Target, an ABM domain-containing protein from leotiomyceta: MASLHITWHFAPEHVPTFYEALRPLHEKLVQEKECLYFNVYDIMQQPGVVRLVEIWDCDMKWMAEVQSKKDYYAPFFEATKKISLQPQNIEFMKGVGEFRFMRL

Starting nanobody, numbered sequentially along the chain: DVQLVESGGGLVQAGGSLGLSCAASGTISSINLMGWYRQAPGKQREMVATSFFDGSTSYADSAKGRFTISRDNAKNTVYLQMNSLKPEDTAVYYCNYFDLGKYYGPPDYWGQGTQVTVSS

Predicted starting complex, target first:
């Protein structure tokens, strides 16, 4: 499984613009059968900081070779870079399977 | 930004061998994918071989057993050794670099391409 956090930093008044840019990307991503989890969070202690959490039924190499090559990311990137206070931060994470749980 | 410098293309007889090289410079991520793609006239660009930063590799079926990708992380350079070349391997070969730290970022970086021609 590939697990990642992506964090953006915006002026708080620009967070709605981020959500408008995210909506069409979200529509495409949830159609990918490899996408197991997608959720976005406002960071309550840091107004304007937004974090996306994704879990994929694939490895990081497949993410790099196949998923990252999808053309539907580009409009989102162009829209969000205009309002970003700093470059996005991405963390690829290895799940500790012993502790994994999800109630559906 | 990343710049890619390709070398090693040329004309070779069927059954022969050729080595390609691609050096990446600029802002290089420790987590990246580098590889070789090719485009024959009138065809779409296709993956040939890729090398992930951890040393794992992938090959197109058409390259498997004949081509070998390798990398030198200290030089940020990827190599493609092509053996048992066939006329259908004739194409422009492109180096590709992708920074996984920019997964939601700008598109890949591509080299200018190097022509490989395999005569019968």
């Amino acid at each position: 499984m590939a697990s990642l956090h992506i964090t953006w930093h915006f002026a708080p008044e620009h967070v709605p613009t981020f959500y408008e840019a995210l909506r069409p990307l979200h529509e495409k991503l949830v159609q990918e059968k490899e996408c197991l989890y997608f959720n976005v969070y406002d960071i309550m202690q840091q107004p304007g900081v937004v974090r996306l959490v994704e879990i994929w039924d694939c490895d990081m190499k497949w993410m790099a070779e196949v998923q990252s090559k999808k053309d539907y990311y580009a409009p989102f990137f162009e829209a969000t870079k205009k309002i970003s206070l700093q470059p996005q931060n991405i963390e690829f994470m290895k799940g500790v399977g012993e502790f994994r749980f999800m109630r559906l | 930004d990343v710049q890619l410098v390709e070398s090693g293309g040329g004309l070779v007889q069927a059954g022969g061998s050729l080595g390609l090289s691609c050096a990446a410079s600029g802002t290089i991520s420790s987590i990246n994918l580098m590889g070789w793609y090719r485009q024959a006239p009138g065809k779409q660009r296709e993956m040939v071989a890729t090398s992930f930063f951890d040393g794992s590799t992938s090959y197109a079926d058409s390259a498997k057993g004949r081509f070998t990708i390798s990398r030198d992380n200290a030089k940020n350079t990827v190599y493609l050794q092509m053996n048992s070349l066939k006329p259908e391997d004739t194409a422009v070969y492109y180096c590709n670099y992708f920074d996984l730290g920019k997964y939601y970022g700008p598109p890949d970086y591509w080299g200018q391409g190097t022509q490989v021609t395999v005569s019968s």

All structures and binding changes here were computed, and none was confirmed by measurement.

## Trial 1

With K102→N/Y104→F introduced, the binder's predicted affinity fell. Its Y104 had sat in a largely hydrophobic pocket formed by the target's I6, W8, L25, L52, Y73 and F76, hydrogen-bonding to E54. Phenylalanine lacks the hydroxyl for that bond, a possible cost, though the variant could not be placed reliably.

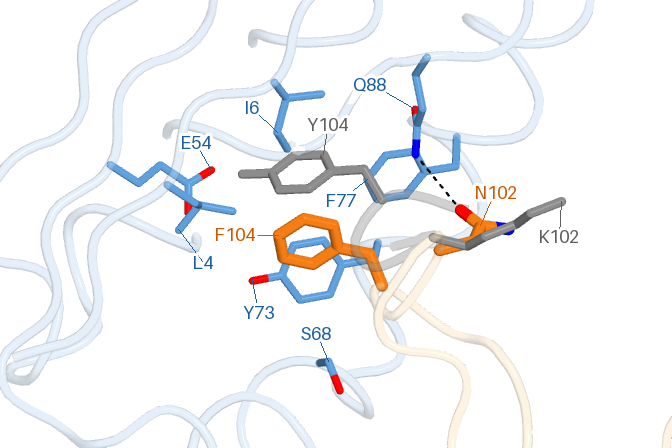
Y104→F/K102→N near target E54, Y73 and Q88, with old side chains gray, new ones orange and target residues blue. Dashes in these pictures mark polar contacts in a single prediction; the text goes by what most predictions agree on, which may be fewer bonds.

## Trial 2

When I31→Y/S56→F/Y103→Q/P106→I was introduced, modelled binding was greatly weakened. In CDR3, Y103 had lain against the target's M63, S68, Y73 and I90, and P106 against its F77. Losing either ring may have hurt, but no dependable pose emerged.

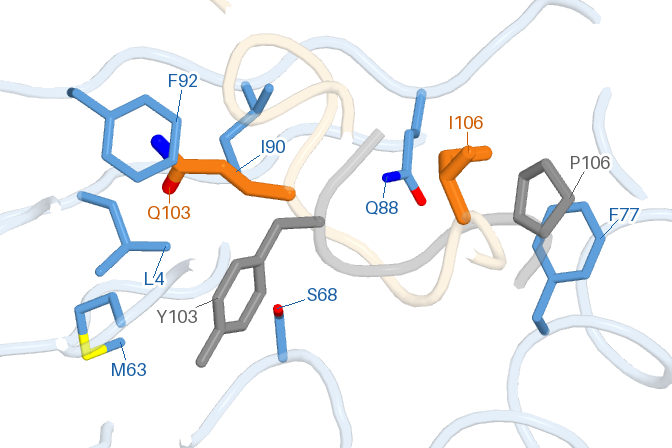
Y103→Q/P106→I laid onto the earlier pose, with target M63, S68, F77 and I90.

## Trial 3

The S56→G/L100→F/Y103→H/G105→A variant was predicted to bind worse than the starting design. The binder's L100 had rested on the target's A64 and F92, and its Y103 had hydrogen-bonded to target Y73. Where their replacements would sit remained uncertain.

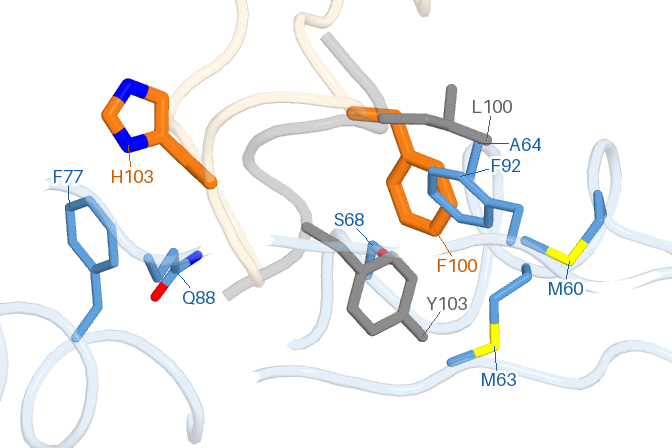
L100→F/Y103→H beside target M63, A64, S68 and F92.

## Trial 4

I31→L/T50→I/S58→Q/D108→H sharply reduced expected binding. The binder's T50 and S58 had hydrogen-bonded to the target's E65, and its D108 had formed a salt bridge with target K69. Isoleucine has no hydroxyl and histidine no negative charge, so lost polar pairing is a plausible cause, although the pose was unresolved.

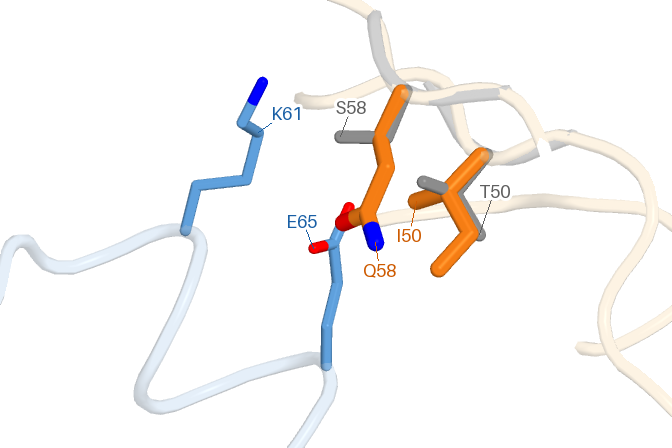
S58→Q/T50→I laid onto the earlier pose, with target K61 and E65.

## Trial 5

With F52→T/S56→R/L100→M, predicted affinity dropped steeply. F52 in CDR2 had covered the target's M60 and K61. Threonine offers less nonpolar surface, and arginine would bring positive charge near that lysine, but without a trustworthy pose these remained guesses.

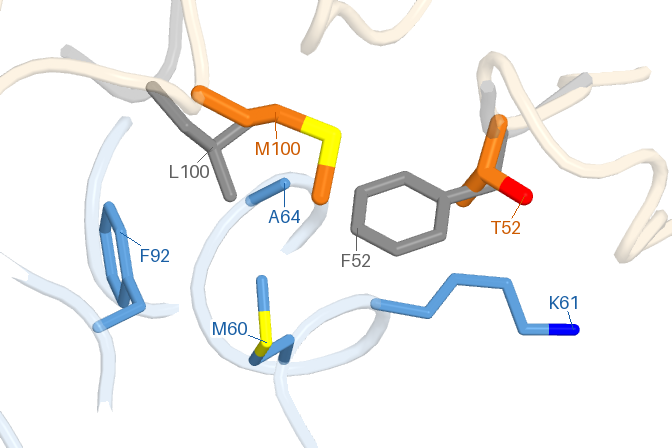
L100→M/F52→T laid onto the earlier pose, with target M60, K61, A64 and F92.

## Trial 6

When F98→R/Y104→F was introduced, computed binding weakened. The pair replaced a CDR3 ring lying on the target's S68 and again removed the hydroxyl that reached target E54. The model settled on no clear arrangement.

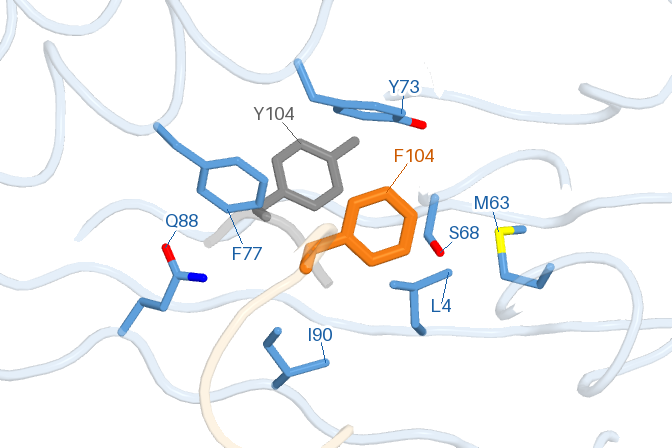
Y104→F among target L4, S68, Y73 and F77.

## Trial 7

The I31→W/F52→L/F98→Y/Y104→F variant was predicted to bind far better, and it became the best design so far. The pose shifted. Where CDR1's I31 had made no steady contact, W31 lay on the target's F92 and hydrogen-bonded to its I90 backbone. The binder's Y98 hydrogen-bonded to the side chain and backbone of target S68, while its L52 kept contact with M60.

The binder's F104 left the E54 pocket for the target's L4, S68, Y73, F77 and F92, a mostly nonpolar surface suited to a plain ring. Y104→F had also appeared in two losing variants, so any benefit probably depended on its companions.

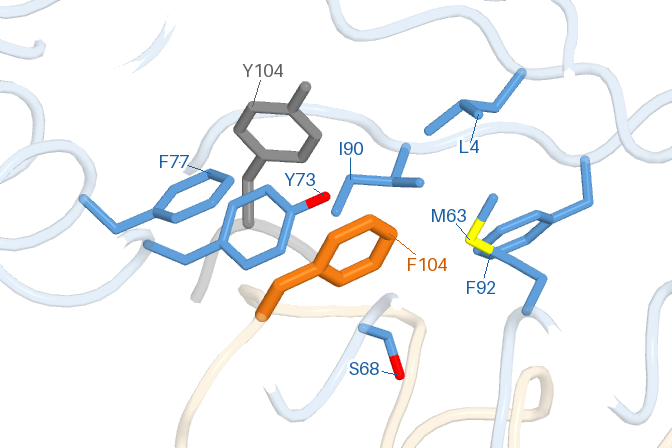
Y104→F with target L4, S68, Y73, F77 and F92.

## Trial 8

Y98→R/K102→N/F104→Y cut expected binding heavily. The binder's Y104 regained the hydrogen bond to target E54 but gave up L4, S68 and F92. Its R98 sat near the like-charged target K69, and position 102 lost its backbone bond to target Q88. Restoring the E54 bond was evidently not enough to offset the other changes.

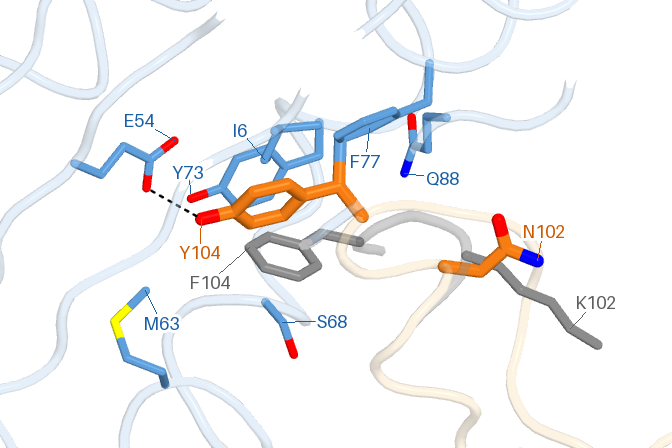
F104→Y/K102→N with target I6, E54, Y73 and Q88.

## Trial 9

With W31→Y/L52→V introduced, predicted affinity rose, and both substitutions were carried forward. The binder's Y31 gave up the hydrogen bond but spread across I90, E91 and F92 on a target strand. Its V52 moved from M60 to K61 and A64 on the target's helix. Broader packing may have outweighed the lost bond, though neither change was tested alone.

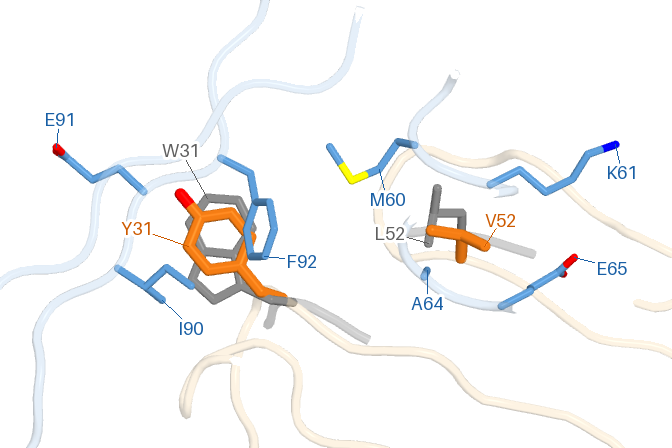
W31→Y/L52→V with target M60, K61, A64 and I90 to F92.

## Trial 10

When T50→D/S58→Y/K102→I/G105→E was introduced, modelled binding weakened. The binder's D50 gained a salt bridge to target K61 but put negative charge beside E65, its former hydrogen-bond partner. Binder Y58 also abandoned E65, for target D59 and K61, and binder I102 lost the backbone bond to Q88. Small hydroxyl side chains seemed to suit the target's E65 better.

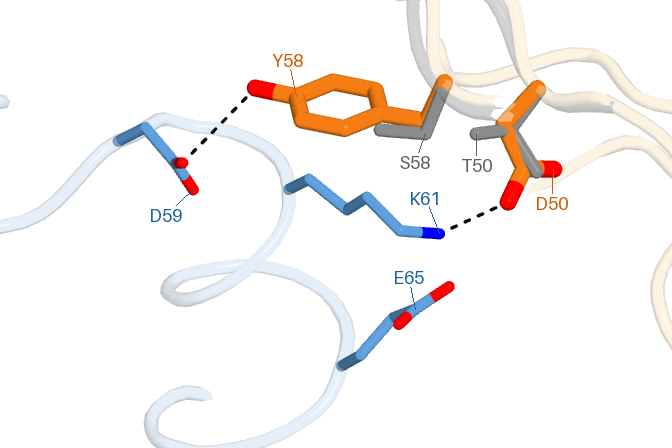
S58→Y/T50→D with target D59, K61 and E65, the old binder laid onto the new pose.

## Trial 11

The V52→A/D54→Y/Y103→V/P106→Y variant was judged a far weaker binder in the predictions. By this stage the binder's Y103 occupied the pocket once held by its Y104, including the hydrogen bond to target E54. Valine could neither fill that space nor make the bond, a likely cause, though the variant's placement was unreliable.

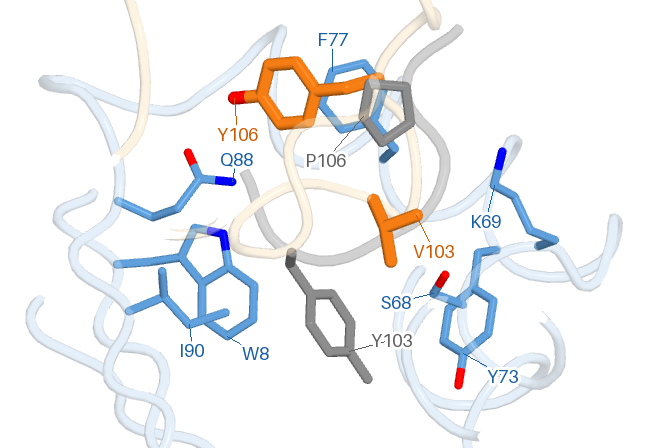
Y103→V/P106→Y laid onto the earlier pose, with target W8, Y73, F77 and I90.

## Trial 12

V52→A/S56→T/S58→K greatly reduced expected binding. The binder's V52 and S56 had both touched target K61, and its S58 had hydrogen-bonded to E65. Alanine offers less packing, and lysine might be repelled by the target's K61, but no firm pose was available to check either idea.

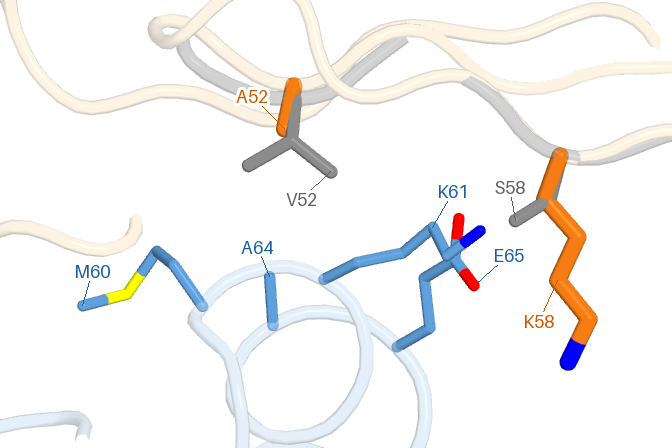
V52→A/S58→K laid onto the earlier pose, with target K61, A64 and E65.

## Trial 13

With V52→L/Y98→R/K102→N, predicted affinity rose, giving a new best design so far. The binder's L52 reached target M60 while keeping A64. Its R98 hydrogen-bonded to the target's A64 backbone, in place of S68, and lay along K69 despite their like charges. Binder N102 added packing on target F77 and hydrogen-bonded to Q88.

The losing variant of trial 8 had carried the same residues at these positions and differed only in having W31 and Y104. That comparison favored the combination of Y31 and F104.

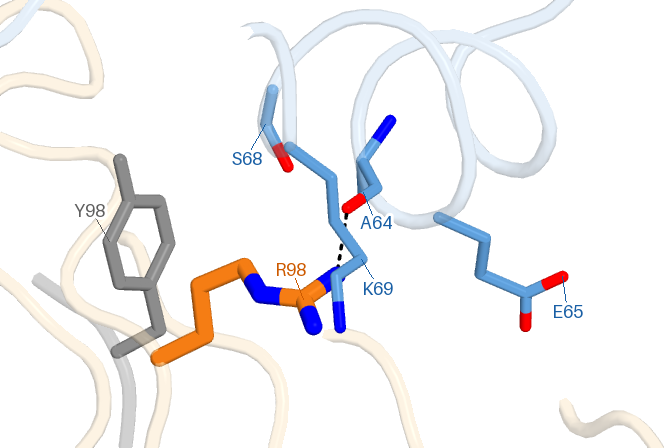
Y98→R beside target A64, E65, S68 and K69.

## Trial 14

When Y31→D/G101→R/G105→Q was introduced, computed binding was much weakened. Aspartate replaced a ring that had covered the target's hydrophobic I90 and F92. The binder's G101 had bonded through its backbone to target Q88, and replacing glycines may have strained CDR3. The resulting pose was too uncertain to tell.

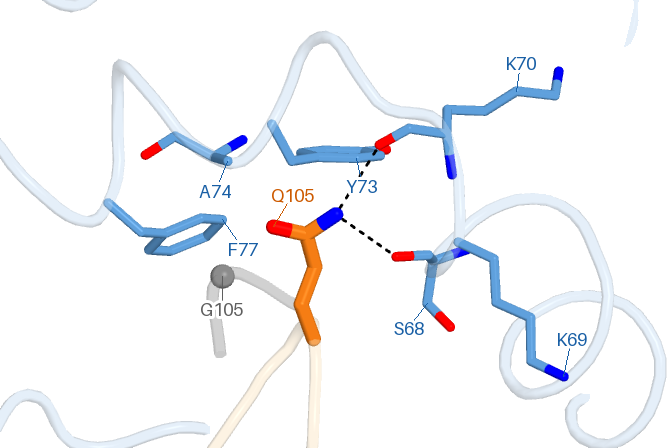
G105→Q near target S68, Y73, A74 and F77.

## Trial 15

The Y31→F/L52→F/S58→Q/G101→M variant was predicted to bind far worse. It again replaced the binder's G101, next to target Q88, and its S58, a partner of target E65. Those sites may need small residues, but with no credible pose, the effects of the new phenylalanines could not be separated from theirs.

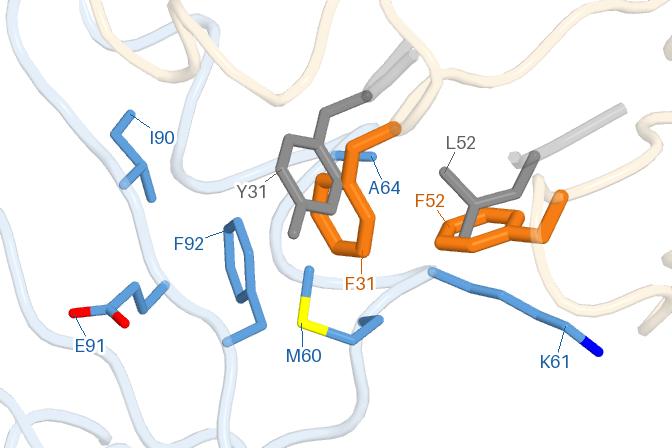
Y31→F/L52→F with target M60, A64, I90 and F92.

## Trial 16

L52→Y/T57→F/R98→Y reduced expected binding. The binder's Y52 formed a hydrogen bond to target E65, while its T50 and S58 lost theirs. Binder F57 lost the backbone bond to target K61, and binder Y98 traded the A64 backbone for S68. The bulkier CDR2 residues probably disturbed the polar contacts along this helix.

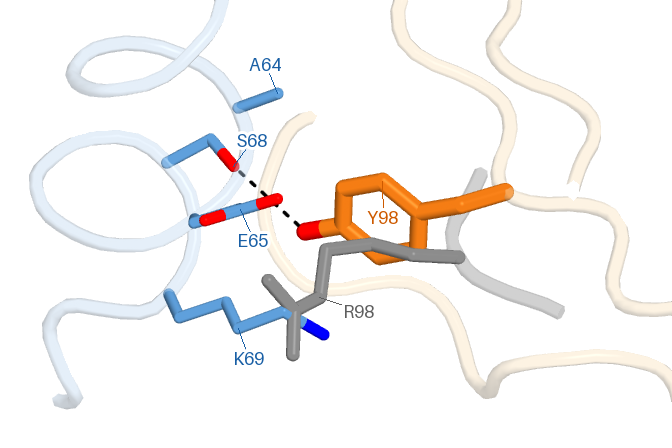
R98→Y beside target A64, E65, S68 and K69.

## Trial 17

With R98→G/L100→V introduced, predicted affinity fell sharply. The binder's V100 still touched target A64 and F92, whereas its G98 lost the bond to the A64 backbone and only grazed K69. The missing arginine side chain was the likelier cause, even though its removal relieved a like-charge pairing.

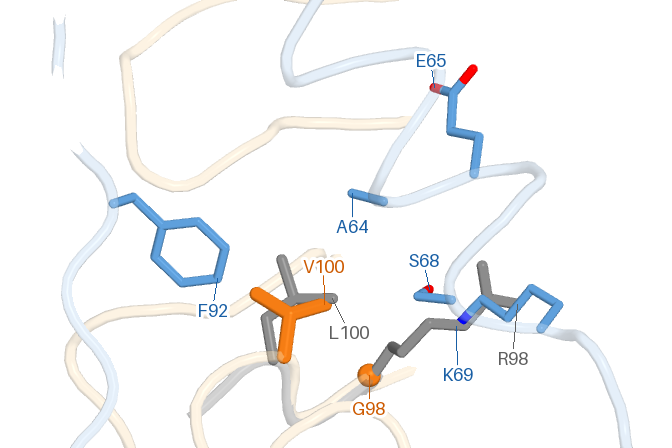
L100→V/R98→G with target A64, K69 and F92.

## Trial 18

When Y31→P/Y103→W was introduced, modelled binding was severely weakened. The binder's P31 kept target F92 but lost I90. Its W103 lay outside the pocket, against target M63, S68 and F92, with no bond to E54. Tryptophan may have been too large for the space that tyrosine had filled.

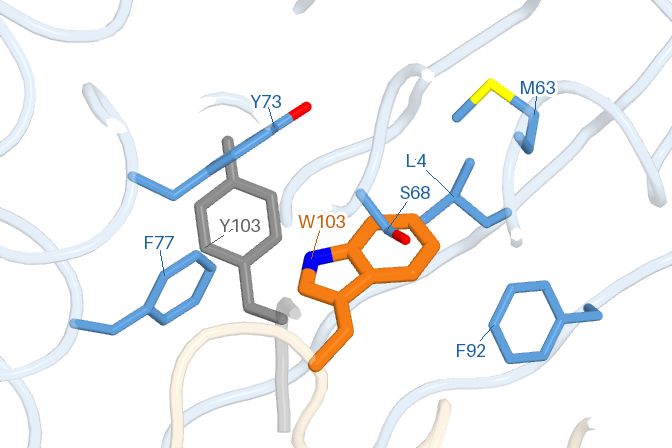
Y103→W with target M63, S68, Y73 and F92, the old binder laid onto the new pose.

## What the predictions favored

The best design overall came from trial 13 and carried I31→Y/F52→L/F98→R/K102→N/Y104→F relative to the start. It had a confidently modelled interface and was predicted to bind far better than the starting nanobody.

Final sequence: DVQLVESGGGLVQAGGSLGLSCAASGTISSYNLMGWYRQAPGKQREMVATSLFDGSTSYADSAKGRFTISRDNAKNTVYLQMNSLKPEDTAVYYCNYRDLGNYFGPPDYWGQGTQVTVSS

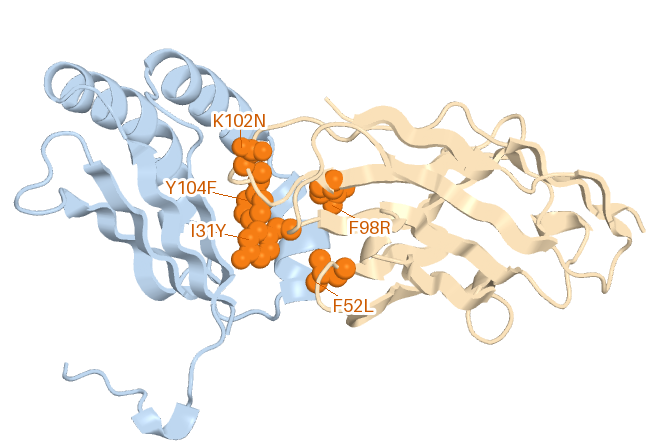
The final complex, with the target pale blue, the binder pale orange and side chains that differ from the start as orange spheres.

The predictions favored a tyrosine at binder position 103, with its ring in the target's hydrophobic pocket and its hydroxyl on E54. Beside it they preferred phenylalanine at 104, against target L4, M63, Y73 and F92. An aromatic residue at 31, tyrosine in the best designs, covered target I90 and F92.

Along the target's helix, they favored a medium aliphatic side chain at binder position 52 and small hydroxyl residues at 50 and 58 for E65. Position 98 did best with a large hydrogen-bonding side chain, arginine or tyrosine. The binder's G101 and N102 held target Q88.

The changes to avoid were replacing the binder's Y103 or its CDR3 glycines, stripping the side chain from 98, and putting charged or bulky residues at 50 and 58. Each appeared only in variants predicted to bind worse, though always alongside other substitutions, so their individual costs remained uncertain.